Target, the mycothiol-dependent maleylpyruvate isomerase metal-binding domain-containing protein from Mycobacterium: MAIDNVLAHVTDDQWSAPTPCTHWTVADVTRHLIDVNQSFASQLSRGGMASTIHNESSPDILLAQYRCSTEELHRALICAAQPDGQLPTSLRSRLALRVADLVIHGWDIVTATGGCLRIDDRLVNEVLAFADSRRAALQRGGQFAPPQPISSNAPTIDRLAALSGRTAPRMPTDAE

Starting design, a 64-residue minibinder: MSYQQRLDVLEVFDDPESRELRKLAKKVFGPKGRNNPKYRKERERVEAIVRELQADLDRSGFNR

The two are predicted to dock like this:
């Protein structure tokens, strides 16, 4: 969705650009998102563990691989939904974690490329609430680094990134 | 995996309707249950779920 549009605008030179994820380039973050999509789709499927061992793909095909992985995940979500279209309660936190992963790493990509991450503010607020309510466990487990200072007037996605331990490079002024 | 690590994983993945799994983990891995042979099957089941969830957390890459 929003990540697809960001990836479609990554230029050939930008795939090798560093991101706020230490040691990860834009291409590395993208490969991570593909792996996450495939792993989650496999977990939703009853068919067991599909091995998704790919050769480290050149950047030329990463967008196509990302799109394929999102289609795979979408089909798996439809199959996992109950007849009324709702996900089982046991899967809701898993989905919320996957959405948080996509949003935070989408932030990493646009920070590196200068692109625009267009996500519904309501969704980002829900992700922030999810992560904040669990931050002690996420920090103890090492998934989040120590939270970074940020203005309460900063965009919600930047506040989510700061909660995870990232330093937002273009924080709004305190005029807000 | 330590007792606290298991509980932290289950806290991250704790939906309101799924809190029974955390209660079960406290029962079967706590001081009264961890050596009780009656709970061996339940411990193995909870451990498998927690390991899957931990792997899911490890794949997130938030702090990379």

The site is mostly helical. Target L97, A100, I104, A137 and L138 supply nonpolar surface among charged and polar neighbors, including H32, R94, R98, D101, H105, R134 and R140, while target loops add W24, Q143, F144 and R166. The binder meets this surface with helix 1, the loop after it, helix 3 and its C-terminal tail. All structures and outcomes here come from computational prediction, and real binding may differ.

Round 1 is S60I, which ranks far higher than the starting design. In the binder's tail, just past helix 3, serine hydrogen bonds to target R98 and, through its backbone, to H32 and H105. Isoleucine keeps the H32 bond and lies against target L97, R98 and D101. Covering the leucine and the aliphatic parts of its charged neighbors is probably worth more than the lost polar contacts. The S60I design becomes the baseline.

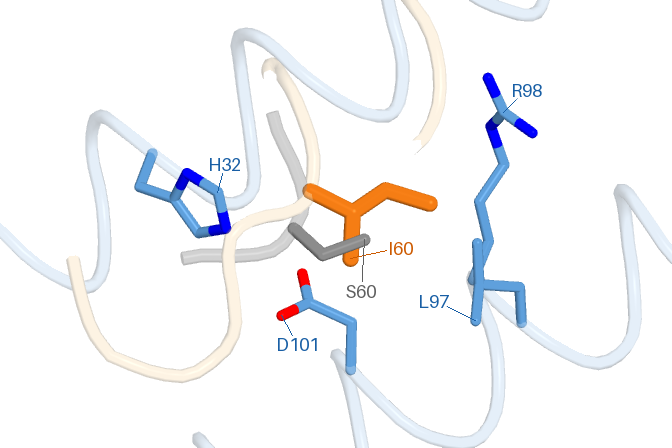
S60I beside target H32, L97, R98 and D101, with the old side chain gray, the new one orange and target residues blue. Throughout, dashed lines are the polar contacts of just the one model drawn; only those that persist from model to model count as bonds in the text.

Round 2, E11T/V12I, is favored by the calculation. Both positions are in binder helix 1. Threonine only grazes target A137, where glutamate rested. Isoleucine retains valine's contact with target L138 and its backbone hydrogen bond to R134, and also reaches L97 and A137. Fuller coverage of this nonpolar patch is a plausible cause, though neither substitution is tested alone. Both join the baseline.

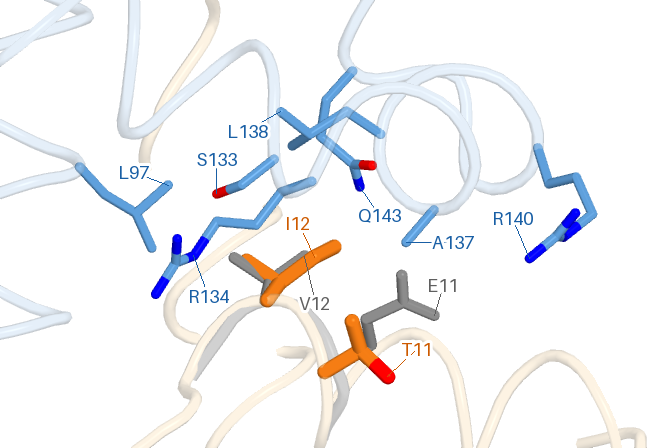
E11T/V12I near target L97, R134, A137 and L138.

In round 3, F13K ranks far lower. Phenylalanine, in the loop after binder helix 1, nestles against target S93, R94 and L97. With lysine, the calculation cannot place the binder reliably, so the new contacts are unknown. Losing an aromatic face and bringing a positive charge toward target R94 could both contribute. The baseline keeps F13.

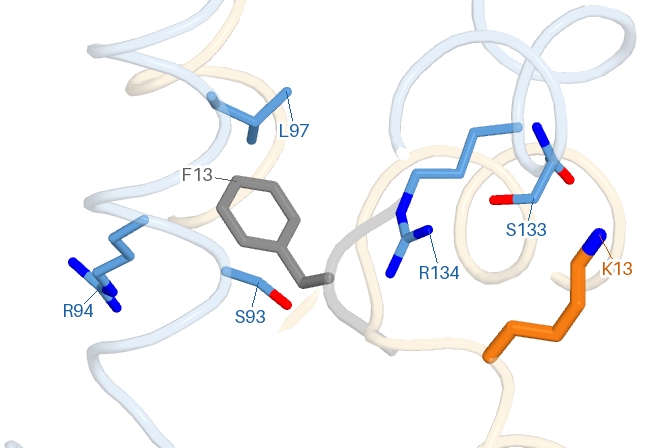
F13K laid onto the earlier design's pose, with target S93, R94, L97 and R134.

Round 4 introduces I60S/N63H and is strongly disfavored. In the binder's tail, serine exchanges isoleucine's packing against target L97, R98 and D101 for hydrogen bonds to H32 and R98. Histidine loses asparagine's hydrogen bonds to target R166 and the S164 backbone, and only brushes C21 and R166. Round 1 suggests that position 60 matters here, but the share due to N63H is unresolved. Neither is kept.

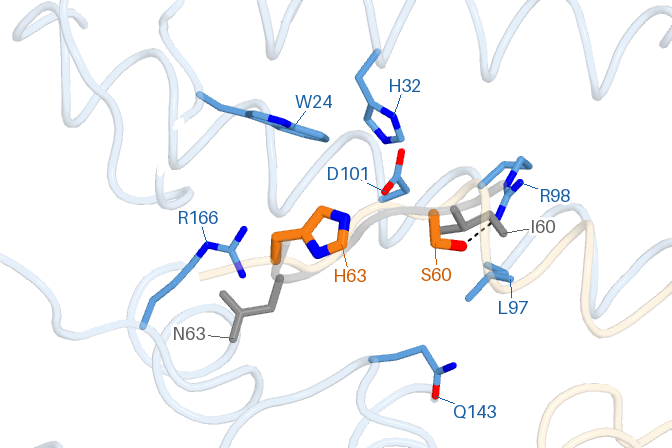
I60S/N63H among target H32, L97, R98, D101 and R166.

With E52Y, round 5 ranks about level with the baseline. The glutamate on binder helix 3 forms a salt bridge with target R94, and tyrosine leans on that arginine instead. Binder D56 picks up a salt bridge to R94, which may offset the loss. The baseline is unchanged.

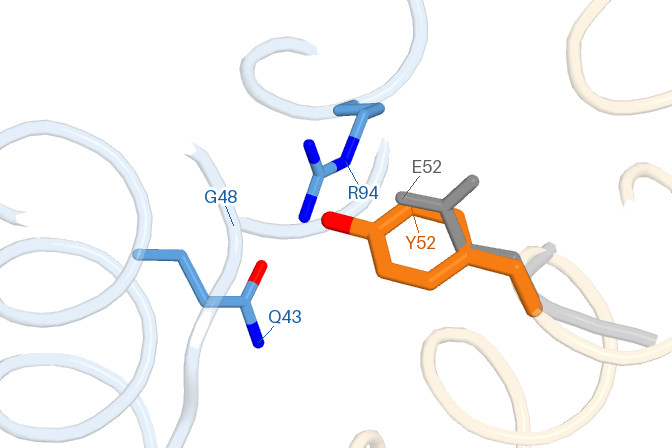
E52Y with target Q43, G48 and R94.

Round 6 tests D15N, and the ranking hardly moves. Either side chain at this binder loop position makes only glancing contact with target T89 and S90. The charge seems to matter little at this edge of the interface, and D15 stays.

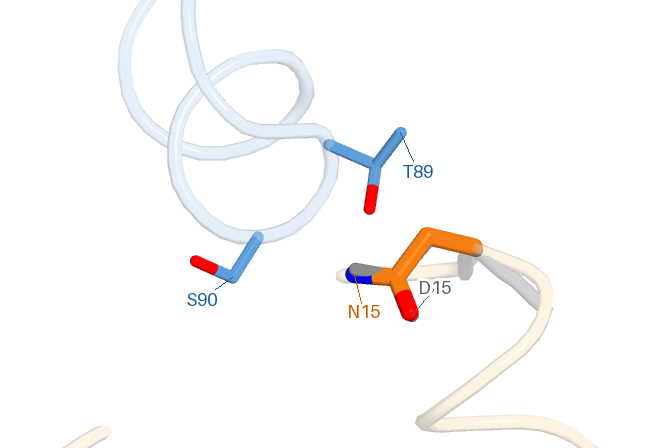
D15N next to target T89 and S90.

L57N, in round 7, ranks far lower. Leucine and asparagine both sit against target Q143 from binder helix 3, so the direct contact does not explain the drop. Elsewhere, binder F13 loses touch with target S93, and binder E52 loses its salt bridge to target R94. A polar amide may be costly in a partly buried position, and asparagine is also a poorer helix former. Leucine is retained.

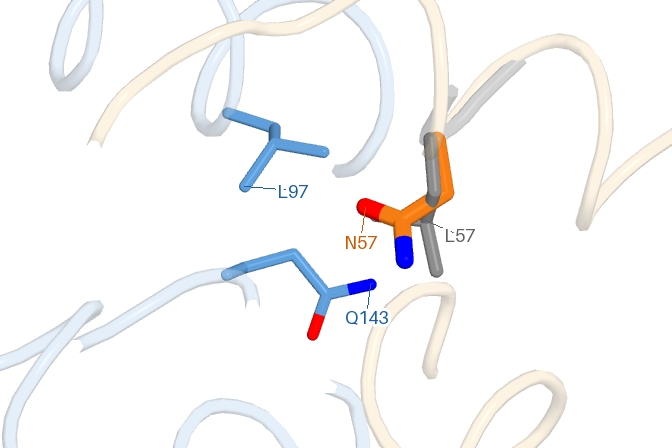
L57N with target L97 and Q143.

Round 8 combines Q4Y/R59L and is neither favored nor disfavored. On binder helix 1, glutamine rests against target R140, whereas tyrosine finds no lasting partner. On helix 3, arginine and leucine both merely skim target H32, V36 and S39. Neither original side chain appears essential, although opposing effects could be cancelling. The pair is not carried forward.

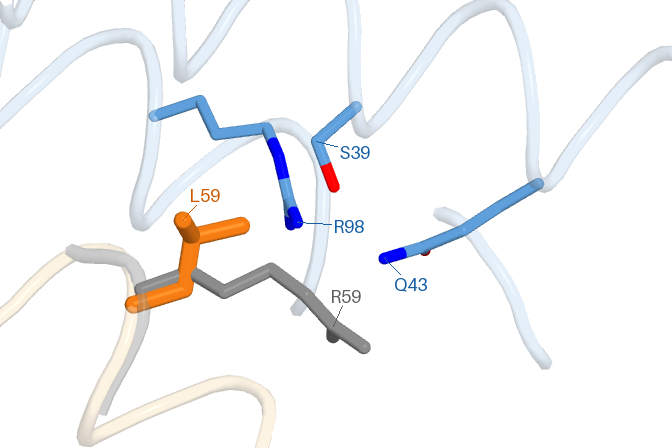
R59L near target S39, Q43 and R98.

The calculation disfavors L57Q/R64F in round 9. Glutamine on binder helix 3 keeps leucine's contact with target Q143 and adds hydrogen bonds to it. At the binder's C-terminus, arginine lies against target W24, while phenylalanine leaves it and only brushes T22. The added hydrogen bonds apparently fail to repay the loss of leucine, the W24 contact or both. The baseline stands.

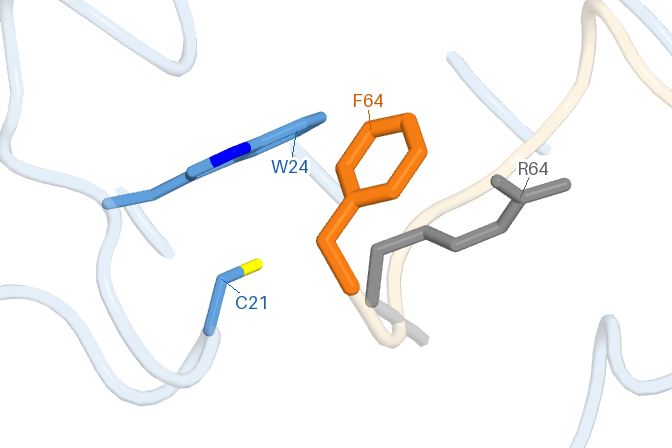
R64F with target C21 and W24.

Round 10, I12V/I60S, ranks far lower. Valine on binder helix 1 still reaches target L138 but gives up L97 and A137. Serine in the tail again makes hydrogen bonds in place of isoleucine's packing. Both substitutions withdraw nonpolar contact from target L97, a likely cost that this pair cannot apportion. Both isoleucines stay.

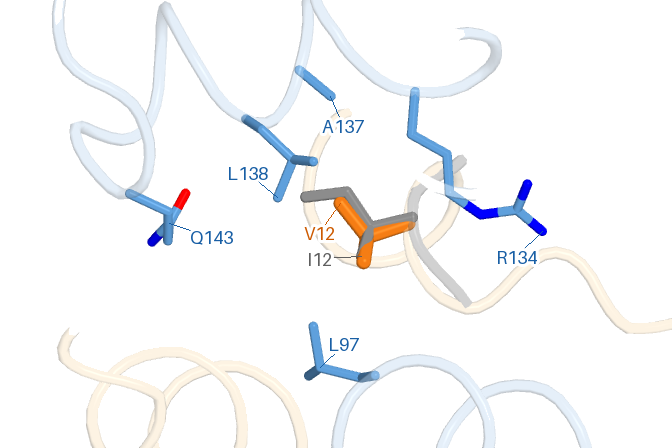
I12V beside target L97, R134, A137 and L138.

In round 11, D56E/G61A ranks lower. Aspartate on binder helix 3 has a hydrogen bond to target Q43 and a salt bridge to R98. The longer glutamate touches Q43 and pairs with R94 instead. In the tail, glycine's backbone hydrogen bonds to target H32 and H105, while alanine keeps only the H105 bond. The redirected charge or a more restricted backbone could be responsible, and both substitutions are dropped.

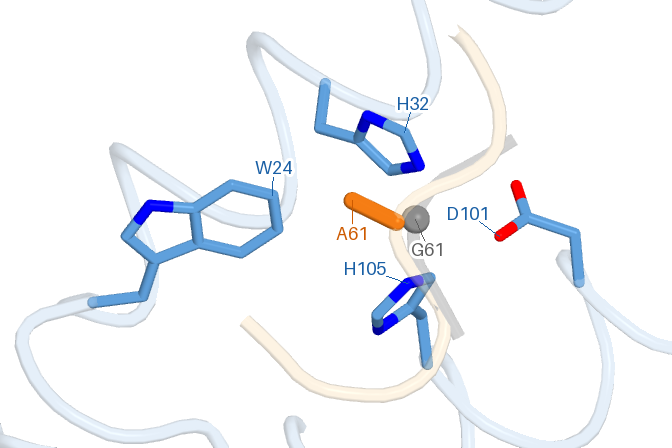
G61A among target W24, H32, D101 and H105.

Round 12 makes D8H, which the calculation disfavors. Both residues contact target A137 from binder helix 1, but histidine lacks aspartate's salt bridge to R140. Binder Q4 also parts from target R140, and binder I12 from target L97. The charge pair may help seat the whole helix. D8 remains.

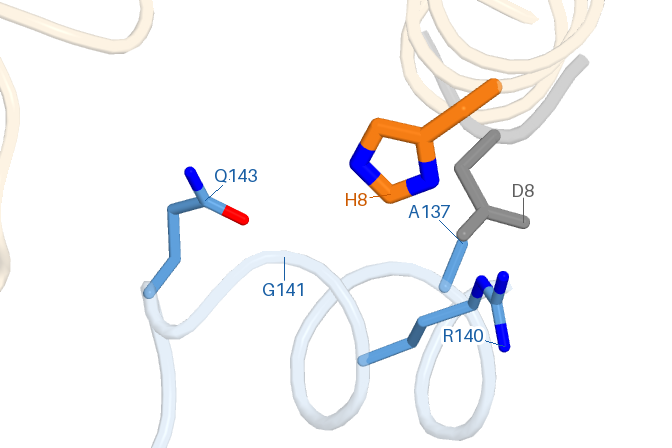
D8H near target A137, R140, G141 and Q143.

Round 13 applies I60S alone, and the design ranks far lower. Serine recovers its hydrogen bonds to target H32, R98 and H105 but loses the packing against L97, R98 and D101. Binder I12 also slips off target L97. This substitution alone is enough for a large drop, so rounds 4 and 10 say little about N63H or I12V. The baseline keeps I60.

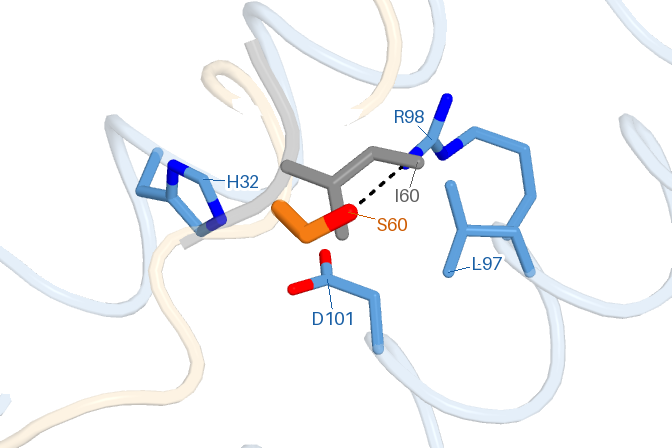
I60S with target H32, L97, R98 and D101.

D14W leaves the ranking essentially unchanged in round 14. This binder loop residue hydrogen bonds to target S93 through its backbone, and tryptophan keeps that bond while adding a backbone bond to R134. Contact through the main chain may explain why such a different side chain is tolerated. It is not adopted.

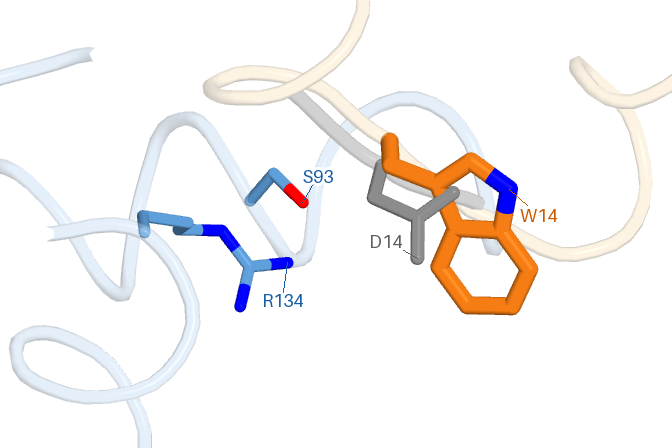
D14W beside target S93 and R134.

Round 15, D56S, is disfavored by the calculation. The short serine on binder helix 3 scarcely reaches target Q43 and R94, losing aspartate's hydrogen bond to Q43 and salt bridge to R98. Binder I60 also loses contact with target R98, suggesting that the aspartate holds this arginine where the isoleucine can lie against it. D56 stays.

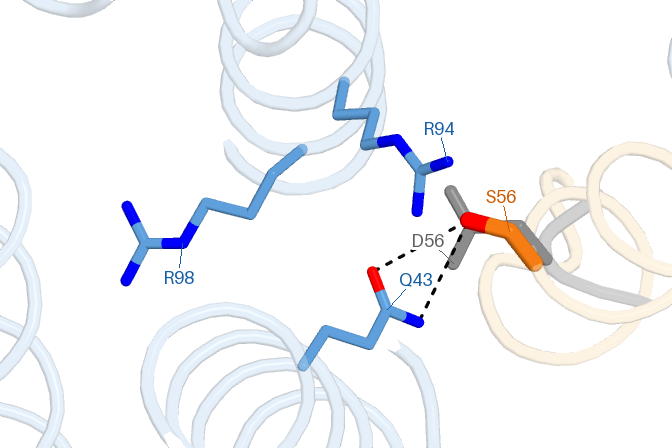
D56S with target Q43, R94 and R98.

In round 16, A25V ranks higher. The position is on binder helix 2, where neither residue makes sustained contact with the target. Binder D56 gains a salt bridge to target R94, but that also appears in rounds with no improvement, so the contacts do not explain the result. Valine might improve the binder's internal packing. A25V enters the baseline.

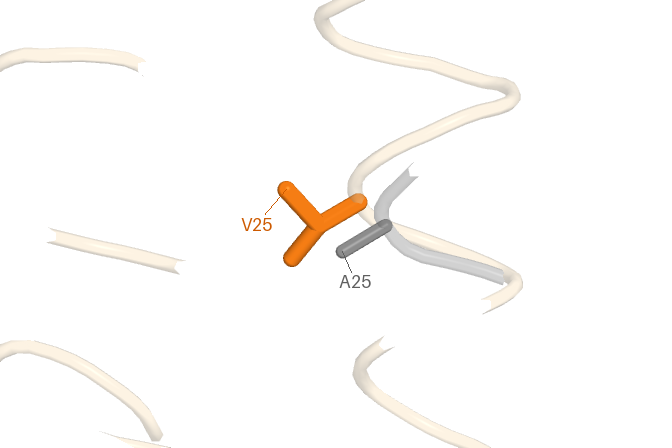
A25V on the binder, with no target residue close enough to be drawn.

Round 17 tests D56N, which ranks lower than the updated baseline. Asparagine keeps the hydrogen bond to target Q43 and touches R94, but cannot form aspartate's salt bridges to R94 and R98. Binder I60 again separates from target R98. Because the amide is close to aspartate in size and shape, the missing charge is the likely cause. The substitution is discarded.

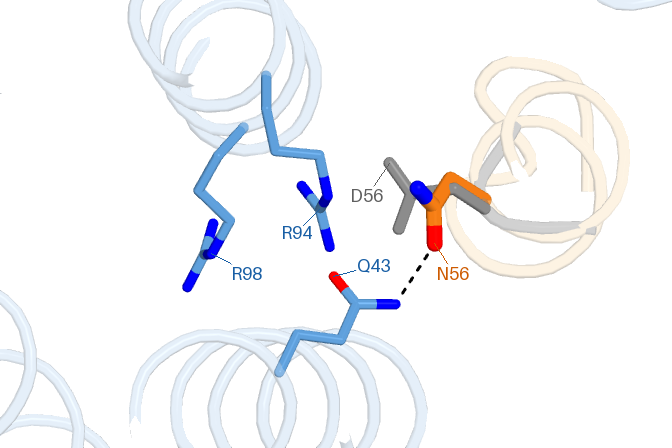
D56N near target Q43, R94 and R98.

D56Y, in round 18, is disfavored by the calculation. Tyrosine spreads across target Q43, R94 and L97 and hydrogen bonds to the R94 backbone. Aspartate's salt bridges disappear, however, and binder I60 loses contact with target L97 and R98. The ring seems to gain its contacts at its neighbor's expense, and the baseline retains D56.

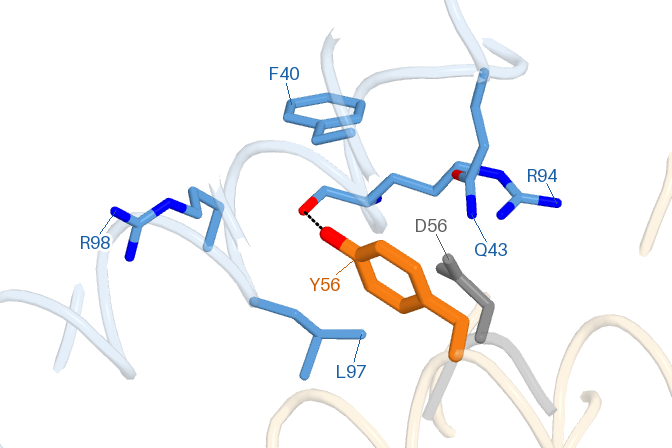
D56Y among target F40, Q43, R94, L97 and R98.

The best design is the round 16 baseline, carrying E11T/V12I/A25V/S60I. It ranks far higher than the starting design, and its interface is predicted with confidence.

Final sequence: MSYQQRLDVLTIFDDPESRELRKLVKKVFGPKGRNNPKYRKERERVEAIVRELQADLDRIGFNR

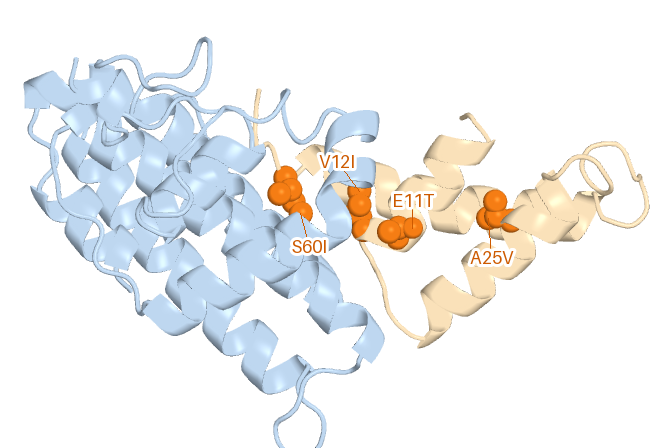
The whole final complex, with the target pale blue, the binder pale orange and side chains that differ from the start as orange spheres.

Against this target, the predictions favor nonpolar side chains gathered around target L97. Isoleucine at binder position 60 has the clearest support, and F13 fares far better than lysine. Binder I12 extends the patch toward target A137 and L138, although its gain is seen only together with E11T. Leucine is preferred at binder position 57, beside target Q143. In the modelled tail, binder F62 contacts target L97, A100, I104 and F144, but it is never varied, and the G61 backbone hydrogen bonds to target H32 and H105.

Around that patch, the predictions favor acidic residues facing the target's arginines: binder D8 for target R140, and binder D56 for target R98 and R94. Every replacement at position 56 loses the R98 salt bridge and belongs to a lower-ranking design. Valine is favored at binder position 25, away from the interface, while positions 4, 14, 15, 52 and 59 tolerate the substitutions tried. For predicted binding, the changes to avoid are polar or charged replacements like those tried at binder positions 13, 57 and 60, and removal of the negative charge at 8 or 56, even when the new side chain offers extra hydrogen bonds or broader contact.